# Designing a minibinder for a Siphonobacter DUF3347 protein

The target is a DUF3347 domain-containing protein from Siphonobacter.

Target sequence: MIKRFLPLSALLVGLLLFSCQEKENPQLKEAAAIHNEAHEIMESIEPEVESLDSLQSALANKQIAAKDTAAFASAVAALDKVKTDFKAWEENLVTVPGMEHKHEHEHEGHGEGEHHHHHEHKKAPDVTPEQHVEIQKEIKKNIEQIQTELKAAKTQAEALLK

Starting binder: SDAEEVEALLRRMRSLHASVAERVAAMGGGPEQEENYRAFSAFFKVDEKLIKKDGLKLSKEERERVFEQLVELARAALQ

Predicted structure:
Amino acid sequence: MIKRFLPLSALLVGLLLFSCQEKENPQLKEAAAIHNEAHEIMESIEPEVESLDSLQSALANKQIAAKDTAAFASAVAALDKVKTDFKAWEENLVTVPGMEHKHEHEHEGHGEGEHHHHHEHKKAPDVTPEQHVEIQKEIKKNIEQIQTELKAAKTQAEALLK
Amino acid sequence: SDAEEVEALLRRMRSLHASVAERVAAMGGGPEQEENYRAFSAFFKVDEKLIKKDGLKLSKEERERVFEQLVELARAALQ
Repeated sequence: MIKRFLPLSALLVGLLLFSCQEKENPQLKEAAAIHNEAHEIMESIEPEVESLDSLQSALANKQIAAKDTAAFASAVAALDKVKTDFKAWEENLVTVPGMEHKHEHEHEGHGEGEHHHHHEHKKAPDVTPEQHVEIQKEIKKNIEQIQTELKAAKTQAEALLK
Repeated sequence: SDAEEVEALLRRMRSLHASVAERVAAMGGGPEQEENYRAFSAFFKVDEKLIKKDGLKLSKEERERVFEQLVELARAALQ
């Protein structure tokens, strides 16, 4: 009895292994779509993040005459946290297998000023297709949280500057 | 001279920042101290930039007020 089912079991295992090795795996495609969504959010907020220095400078100037040092410090810190979180997000950004060149609109030799380096993508890690999906979900969740932090920090700063 | 006073202020601000960073690291404080230190450190960076760029445009009283406000934040970070 057992010997009669061994060929079928071997075939089923072989089919599963071949499916896991397919280049156009549906989970890799899902991971790529999530990556693109996260990248779109990043691009939508990047100009605002790059302008936060001006907002911090405005707060520092107004604070000189202010009575509430703690409120101004809190607002400056909130803006600084957005800048720090965005930089960390960029440094931990990874691609998905089969799409590494799609997000590199830059030539090699972008060793110039720091503005050119914050768009750089790291190579896709050597993990399973399912793990790629989970990584990209976390990447997207983190940039969505940074977007929320940015809106909150700007509102807080603007209330002090009015 | 006002230029000498601005440079002295920058040295005082940098010395304060280094001292607070060292003392906070030695204390091994919890989340509240880390938040207070983060606020101090963020404000120091912005104020240093302000004084380097526009320190000569500020009055002597305004420059001292910048330092006094940093000291206030430093005390909060060291509690």

Nothing here was measured: all structures and effects on binding are model predictions.

## Along the binder's third helix

The binder's A76 has no steady contact with the target, so what does the longer side chain of A76M do? Predicted binding is unchanged. Methionine finds no lasting partner either, suggesting that this position lies outside the interface, and alanine stays.

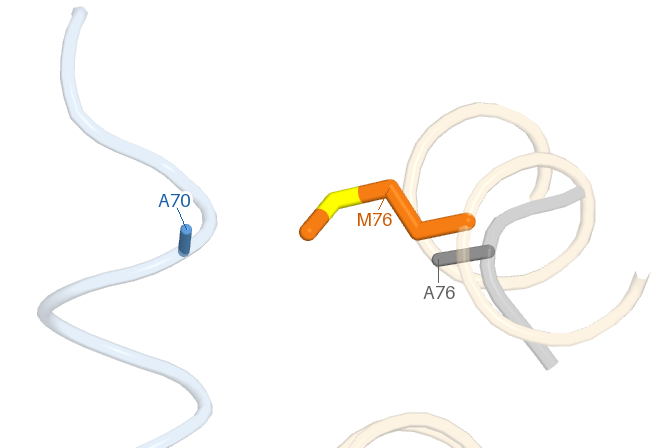
A76M near the target's A70, with the old side chain in gray, the new one in orange and target residues in blue. Throughout, dashed lines are the polar contacts of just the one model drawn; only those that persist from model to model count as bonds in the text.

The binder's Q69 hydrogen-bonds to the backbone of the target's Q63 and rests against its T69. What happens when Q69N shortens it by one carbon? Predicted affinity increases. Asparagine hydrogen-bonds to Q63 and lies against both Q63 and T69, while the binder's A39 gains contact with the target's A73. The shorter amide may let the helices settle more snugly, and this mutant becomes the best design so far.

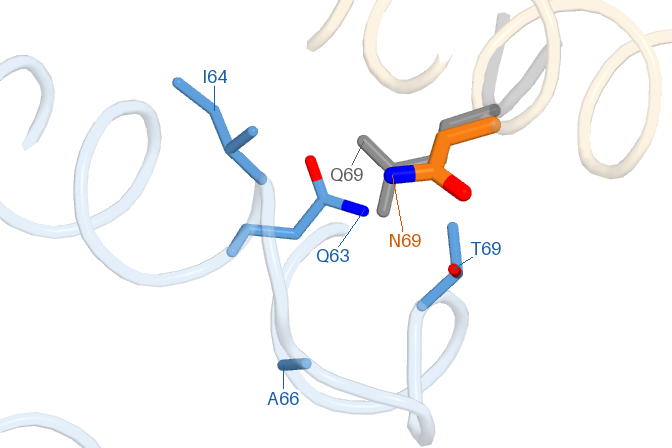
Q69N with the target's Q63, I64, A66 and T69.

## The second helix and the surrounding charges

On helix 2, the binder's F43 sits among the target's Q63, F72, A73 and V76. How does F43M fare? Predicted binding is improved. Methionine gives up F72 and reaches A60, probably because a flexible chain fits this largely nonpolar patch better than a rigid ring. The binder's N69 loses its hold on Q63, though it hydrogen-bonds to the target's T69. The best design so far now carries Q69N+F43M, and the next mutants build on it.

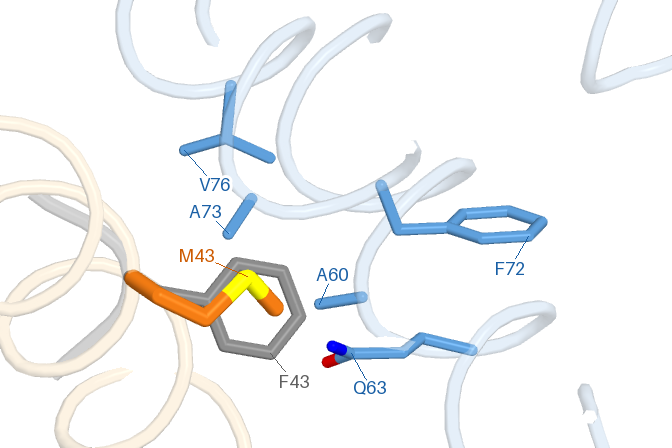
F43M with the target's A60, Q63, F72, A73 and V76.

In this design, the binder's R65 on helix 3 leans on the target's I64. Does R65K make a difference? Predicted affinity holds steady. Lysine touches I64 too, presumably through the hydrocarbon stem that both residues have, and arginine is retained.

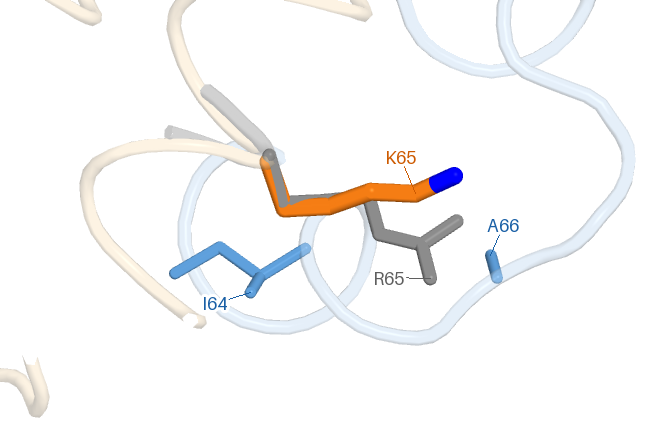
R65K with the target's I64 and A66.

The binder's A42, on helix 2, nestles against the target's V76, A77 and D80. What comes of adding two methyl groups with A42V? Predicted binding is about the same. Valine keeps V76 and D80 but loses A77; elsewhere, the binder's L50 meets the target's N61 and the binder's A39 leaves A73. Small adjustments seem to absorb the extra bulk, and the mutation is not kept.

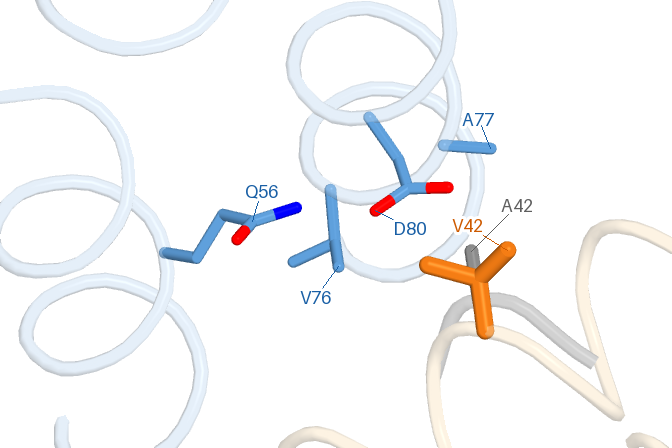
A42V with the target's Q56, V76, A77 and D80.

One turn along, the binder's K45 forms a salt bridge with the target's D80. What does K45R change? There is no clear shift in predicted affinity. Arginine supplies the same charge and makes the same bridge, so lysine remains.

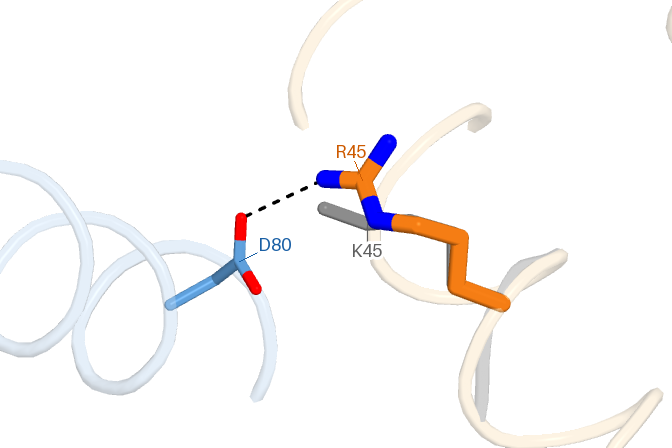
K45R with the target's D80.

The binder's K49 lies close to a like charge, the target's K83. How does K49R affect the design? Predicted binding stays level. Arginine is also positive and also near K83, so any repulsion probably persists, and the swap is dropped.

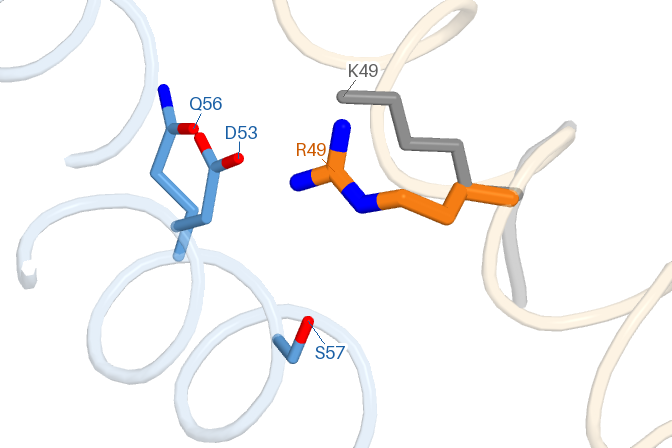
K49R with the target's D53, Q56 and S57.

On helix 3, the binder's E62 touches the target's I64. Does its length, trimmed by E62D, matter? The mutation leaves predicted binding unchanged. Aspartate still reaches I64, so the extra carbon appears to add little, and the design keeps glutamate.

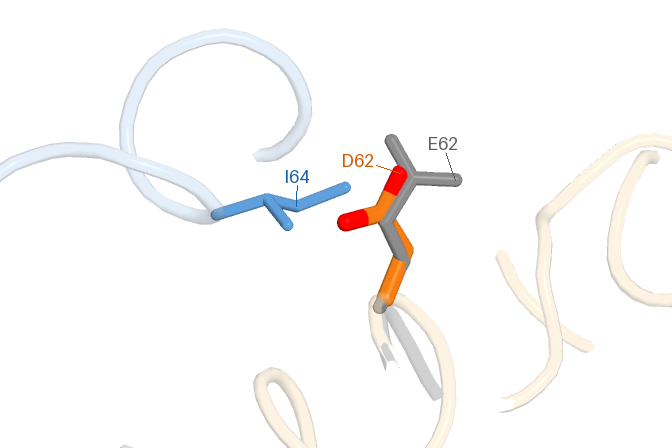
E62D with the target's I64.

## Facing the target's A73 and V76

What if the binder's A42, with its contacts to the target's V76, A77 and D80, becomes long and flexible through A42M? Predicted affinity decreases sharply. Methionine touches A77 and D80 but not V76, and the binder's E72 no longer rests on the target's T69. The helices probably pass too closely here to house it, so alanine stays.

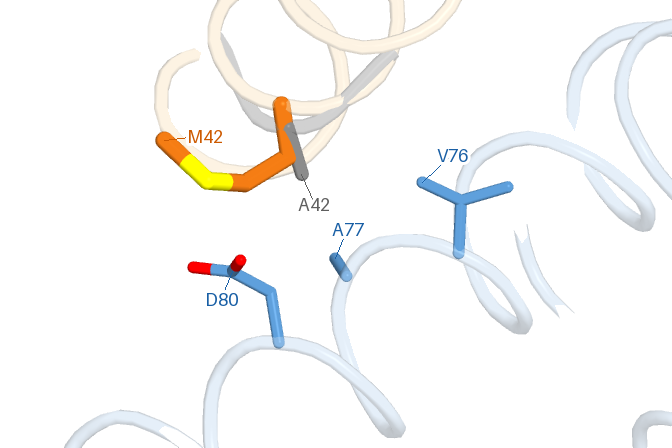
A42M with the target's V76, A77 and D80.

The binder's M43 contacts the target's A60, Q63, A73 and V76. How does the large ring system of M43W suit that patch? Predicted binding is reduced, and the mutant is set aside. Tryptophan keeps those partners and adds F72. The binder also gains a salt bridge from K49 to the target's D53, a contact from L50 to I64 and a hydrogen bond from N69 to Q63. However, its A39 parts from the target's A73 and its A42 from V76, so the ring may wedge that stretch of helix away. A longer list of contacts need not mean a better fit.

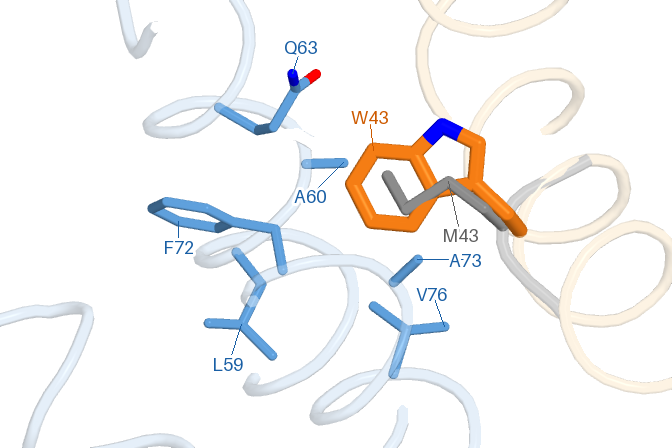
M43W with the target's L59, A60, Q63, F72, A73 and V76.

On helix 3, the binder's L73 lies against the target's T69 and A73. What follows when L73I moves the branch point? Predicted affinity is essentially unaltered. Isoleucine touches only A73, and the binder's N69 loses its hydrogen bond to T69. Neither lost contact seems essential by itself, but with no gain, leucine is kept.

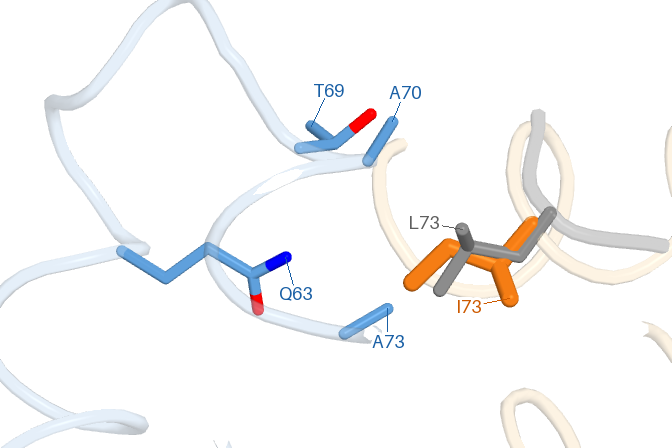
L73I with the target's Q63, T69, A70 and A73.

How does a flat aromatic ring, introduced by A42F, fare where the binder's alanine meets the target's V76, A77 and D80? Predicted binding is greatly reduced, and the mutation is discarded. Phenylalanine loses V76 while touching the other two, and the binder's N69 stops hydrogen-bonding to the target's T69. As with methionine, crowding is the likely cause.

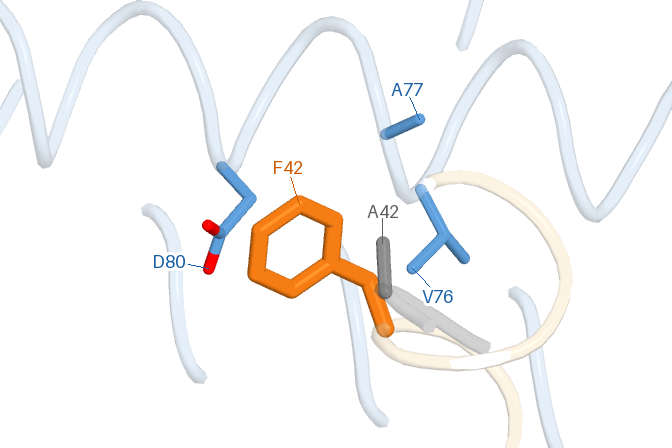
A42F with the target's V76, A77 and D80.

The binder's V46, on helix 2, sits against the target's Q56 and V76. What does the polar amide of V46N do there? Predicted affinity decreases steeply. Asparagine makes no steady contact and the binder shifts position, its A42 leaving the target's D80 and its M43 leaving A60 and V76. An amide is costly to bury without hydrogen-bond partners and lacks valine's shape, which may explain the disruption. Valine stays.

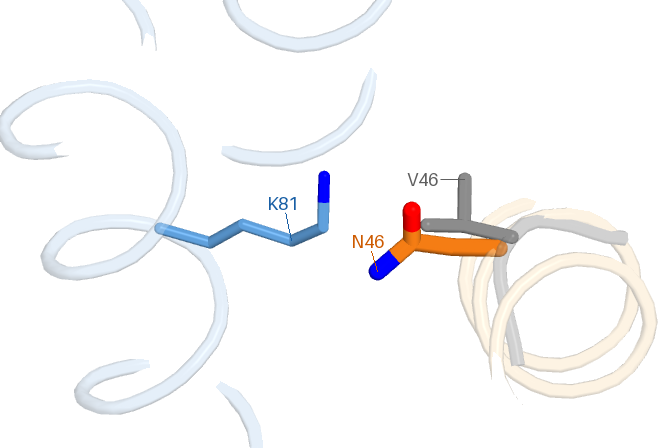
V46N with the target's K81, the old binder overlaid on the new pose.

## Contacts with the target's I64, D80 and V76

What happens when R65A removes most of the binder side chain that leans on the target's I64? Predicted binding is unchanged. Alanine only grazes I64, which suggests that arginine contributes little, perhaps because the binder's L58, E62 and V66 also surround that residue. The mutation is not carried forward.

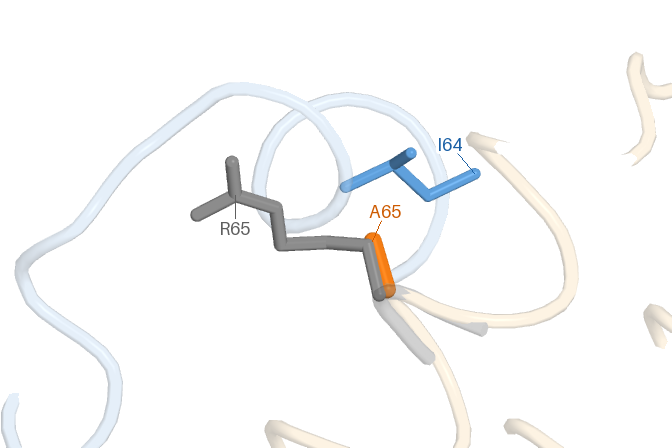
R65A with the target's I64.

The binder's K45 pairs with the target's D80, so what is the effect of removing its charge with K45V? Predicted affinity remains much the same. Valine has no steady target contact, implying that the salt bridge is dispensable, as those exposed to water often are. Lysine is nonetheless left in place.

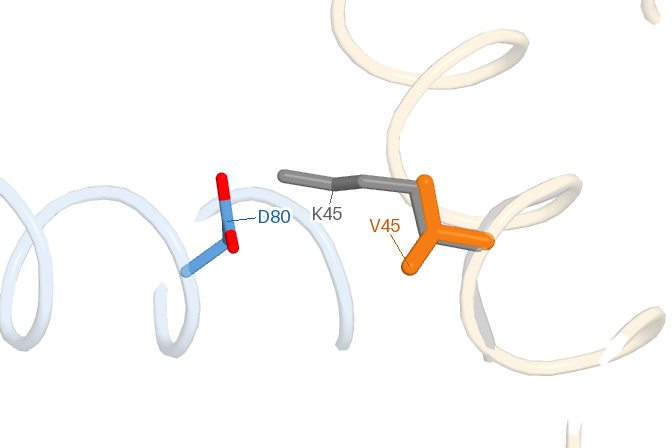
K45V with the target's D80.

Where the binder's M43 spans the target's A60, Q63, A73 and V76, how does the branched chain of M43L compare? Predicted binding is comparable, so methionine stays. Leucine touches only A73. The binder's N69 regains contact with the target's Q63, while its A42 loses D80 and its E72 loses T69. These contacts do not explain the tie, though leucine shares methionine's moderate size and lack of a ring.

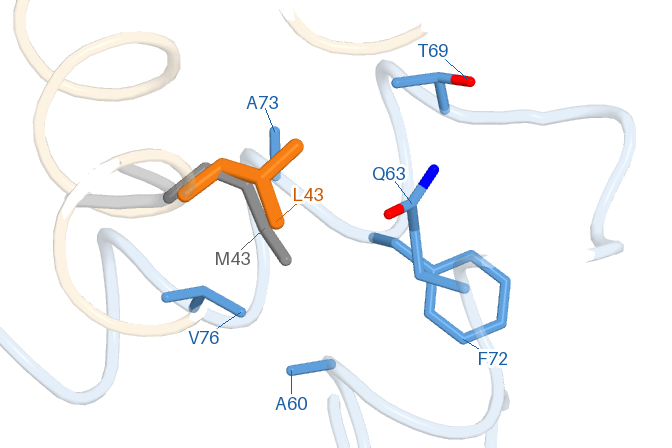
M43L with the target's A60, Q63, T69, F72, A73 and V76.

What about V46T, which puts a hydroxyl in place of a methyl where the binder's valine meets the target's Q56 and V76? Predicted affinity neither rises nor falls appreciably. Threonine preserves both contacts, probably because it has valine's branched shape and retains a methyl group. Some polarity is thus tolerated here, but the mutation is not adopted.

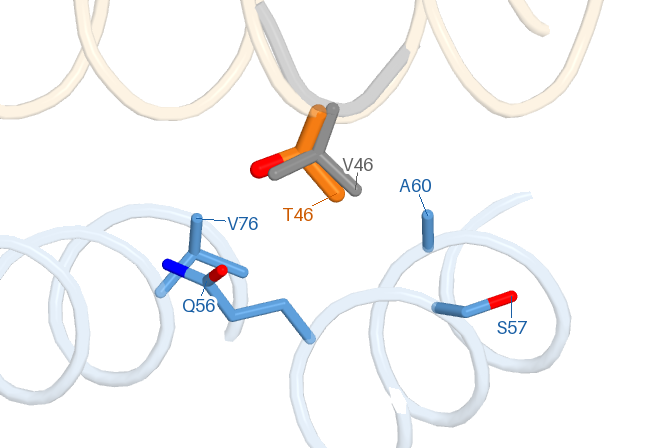
V46T with the target's Q56, S57, A60 and V76.

How does A42L fare in the binder alanine's spot against the target's V76, A77 and D80? The mutant shows a large decrease in predicted affinity and is rejected. Leucine keeps A77 and D80 but loses V76. The binder also loses the A39 contact with the target's A73, the K45 bridge to D80 and the N69 hydrogen bond to T69. Methionine, phenylalanine and leucine all extend farther than valine and all lose V76, which points to a size limit.

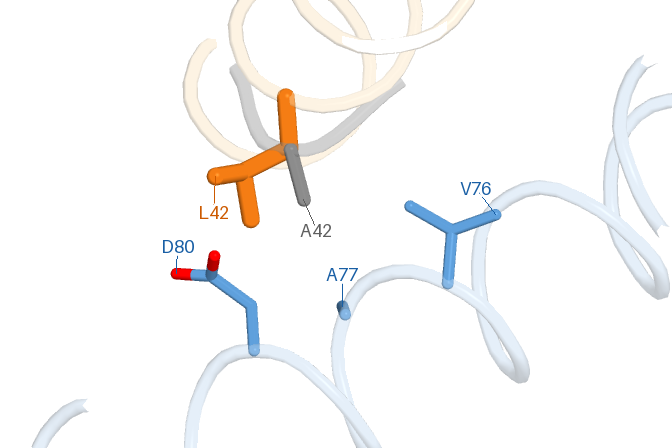
A42L with the target's V76, A77 and D80.

## What this target wants from a binder

The best design overall is Q69N+F43M, with a confidently modelled interface and better predicted binding than the start.

Final binder: SDAEEVEALLRRMRSLHASVAERVAAMGGGPEQEENYRAFSAMFKVDEKLIKKDGLKLSKEERERVFENLVELARAALQ

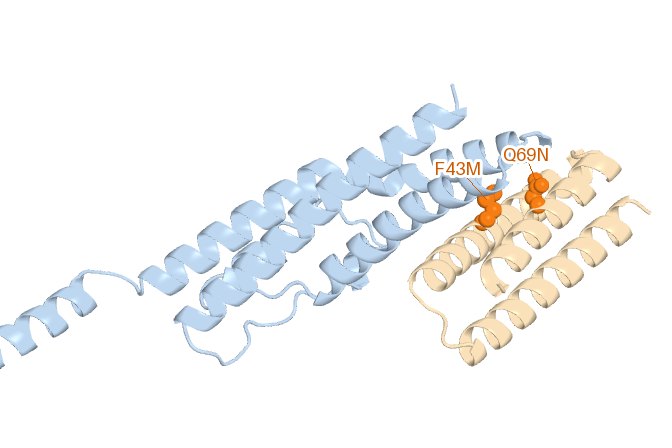
The whole final complex, with the target in pale blue, the binder in pale orange and side chains that differ from the start as orange spheres.

The predictions favor a close fit of binder helix 2 against the target's surface around A60, A73 and V76, carried by binder positions 42, 43 and 46. Position 42 needs a small residue, alanine or valine. Position 43 does best with a medium nonpolar chain, methionine or leucine. Position 46 suits a compact branched residue, valine or threonine. On helix 3, asparagine is preferred to glutamine at position 69, beside the target's T69.

The substitutions tried at binder positions 45, 49, 62, 65, 73 and 76 leave predicted binding about the same, even when they remove a salt bridge. What the predictions advise against is a long or bulky side chain at 42, phenylalanine or tryptophan at 43, and asparagine at 46.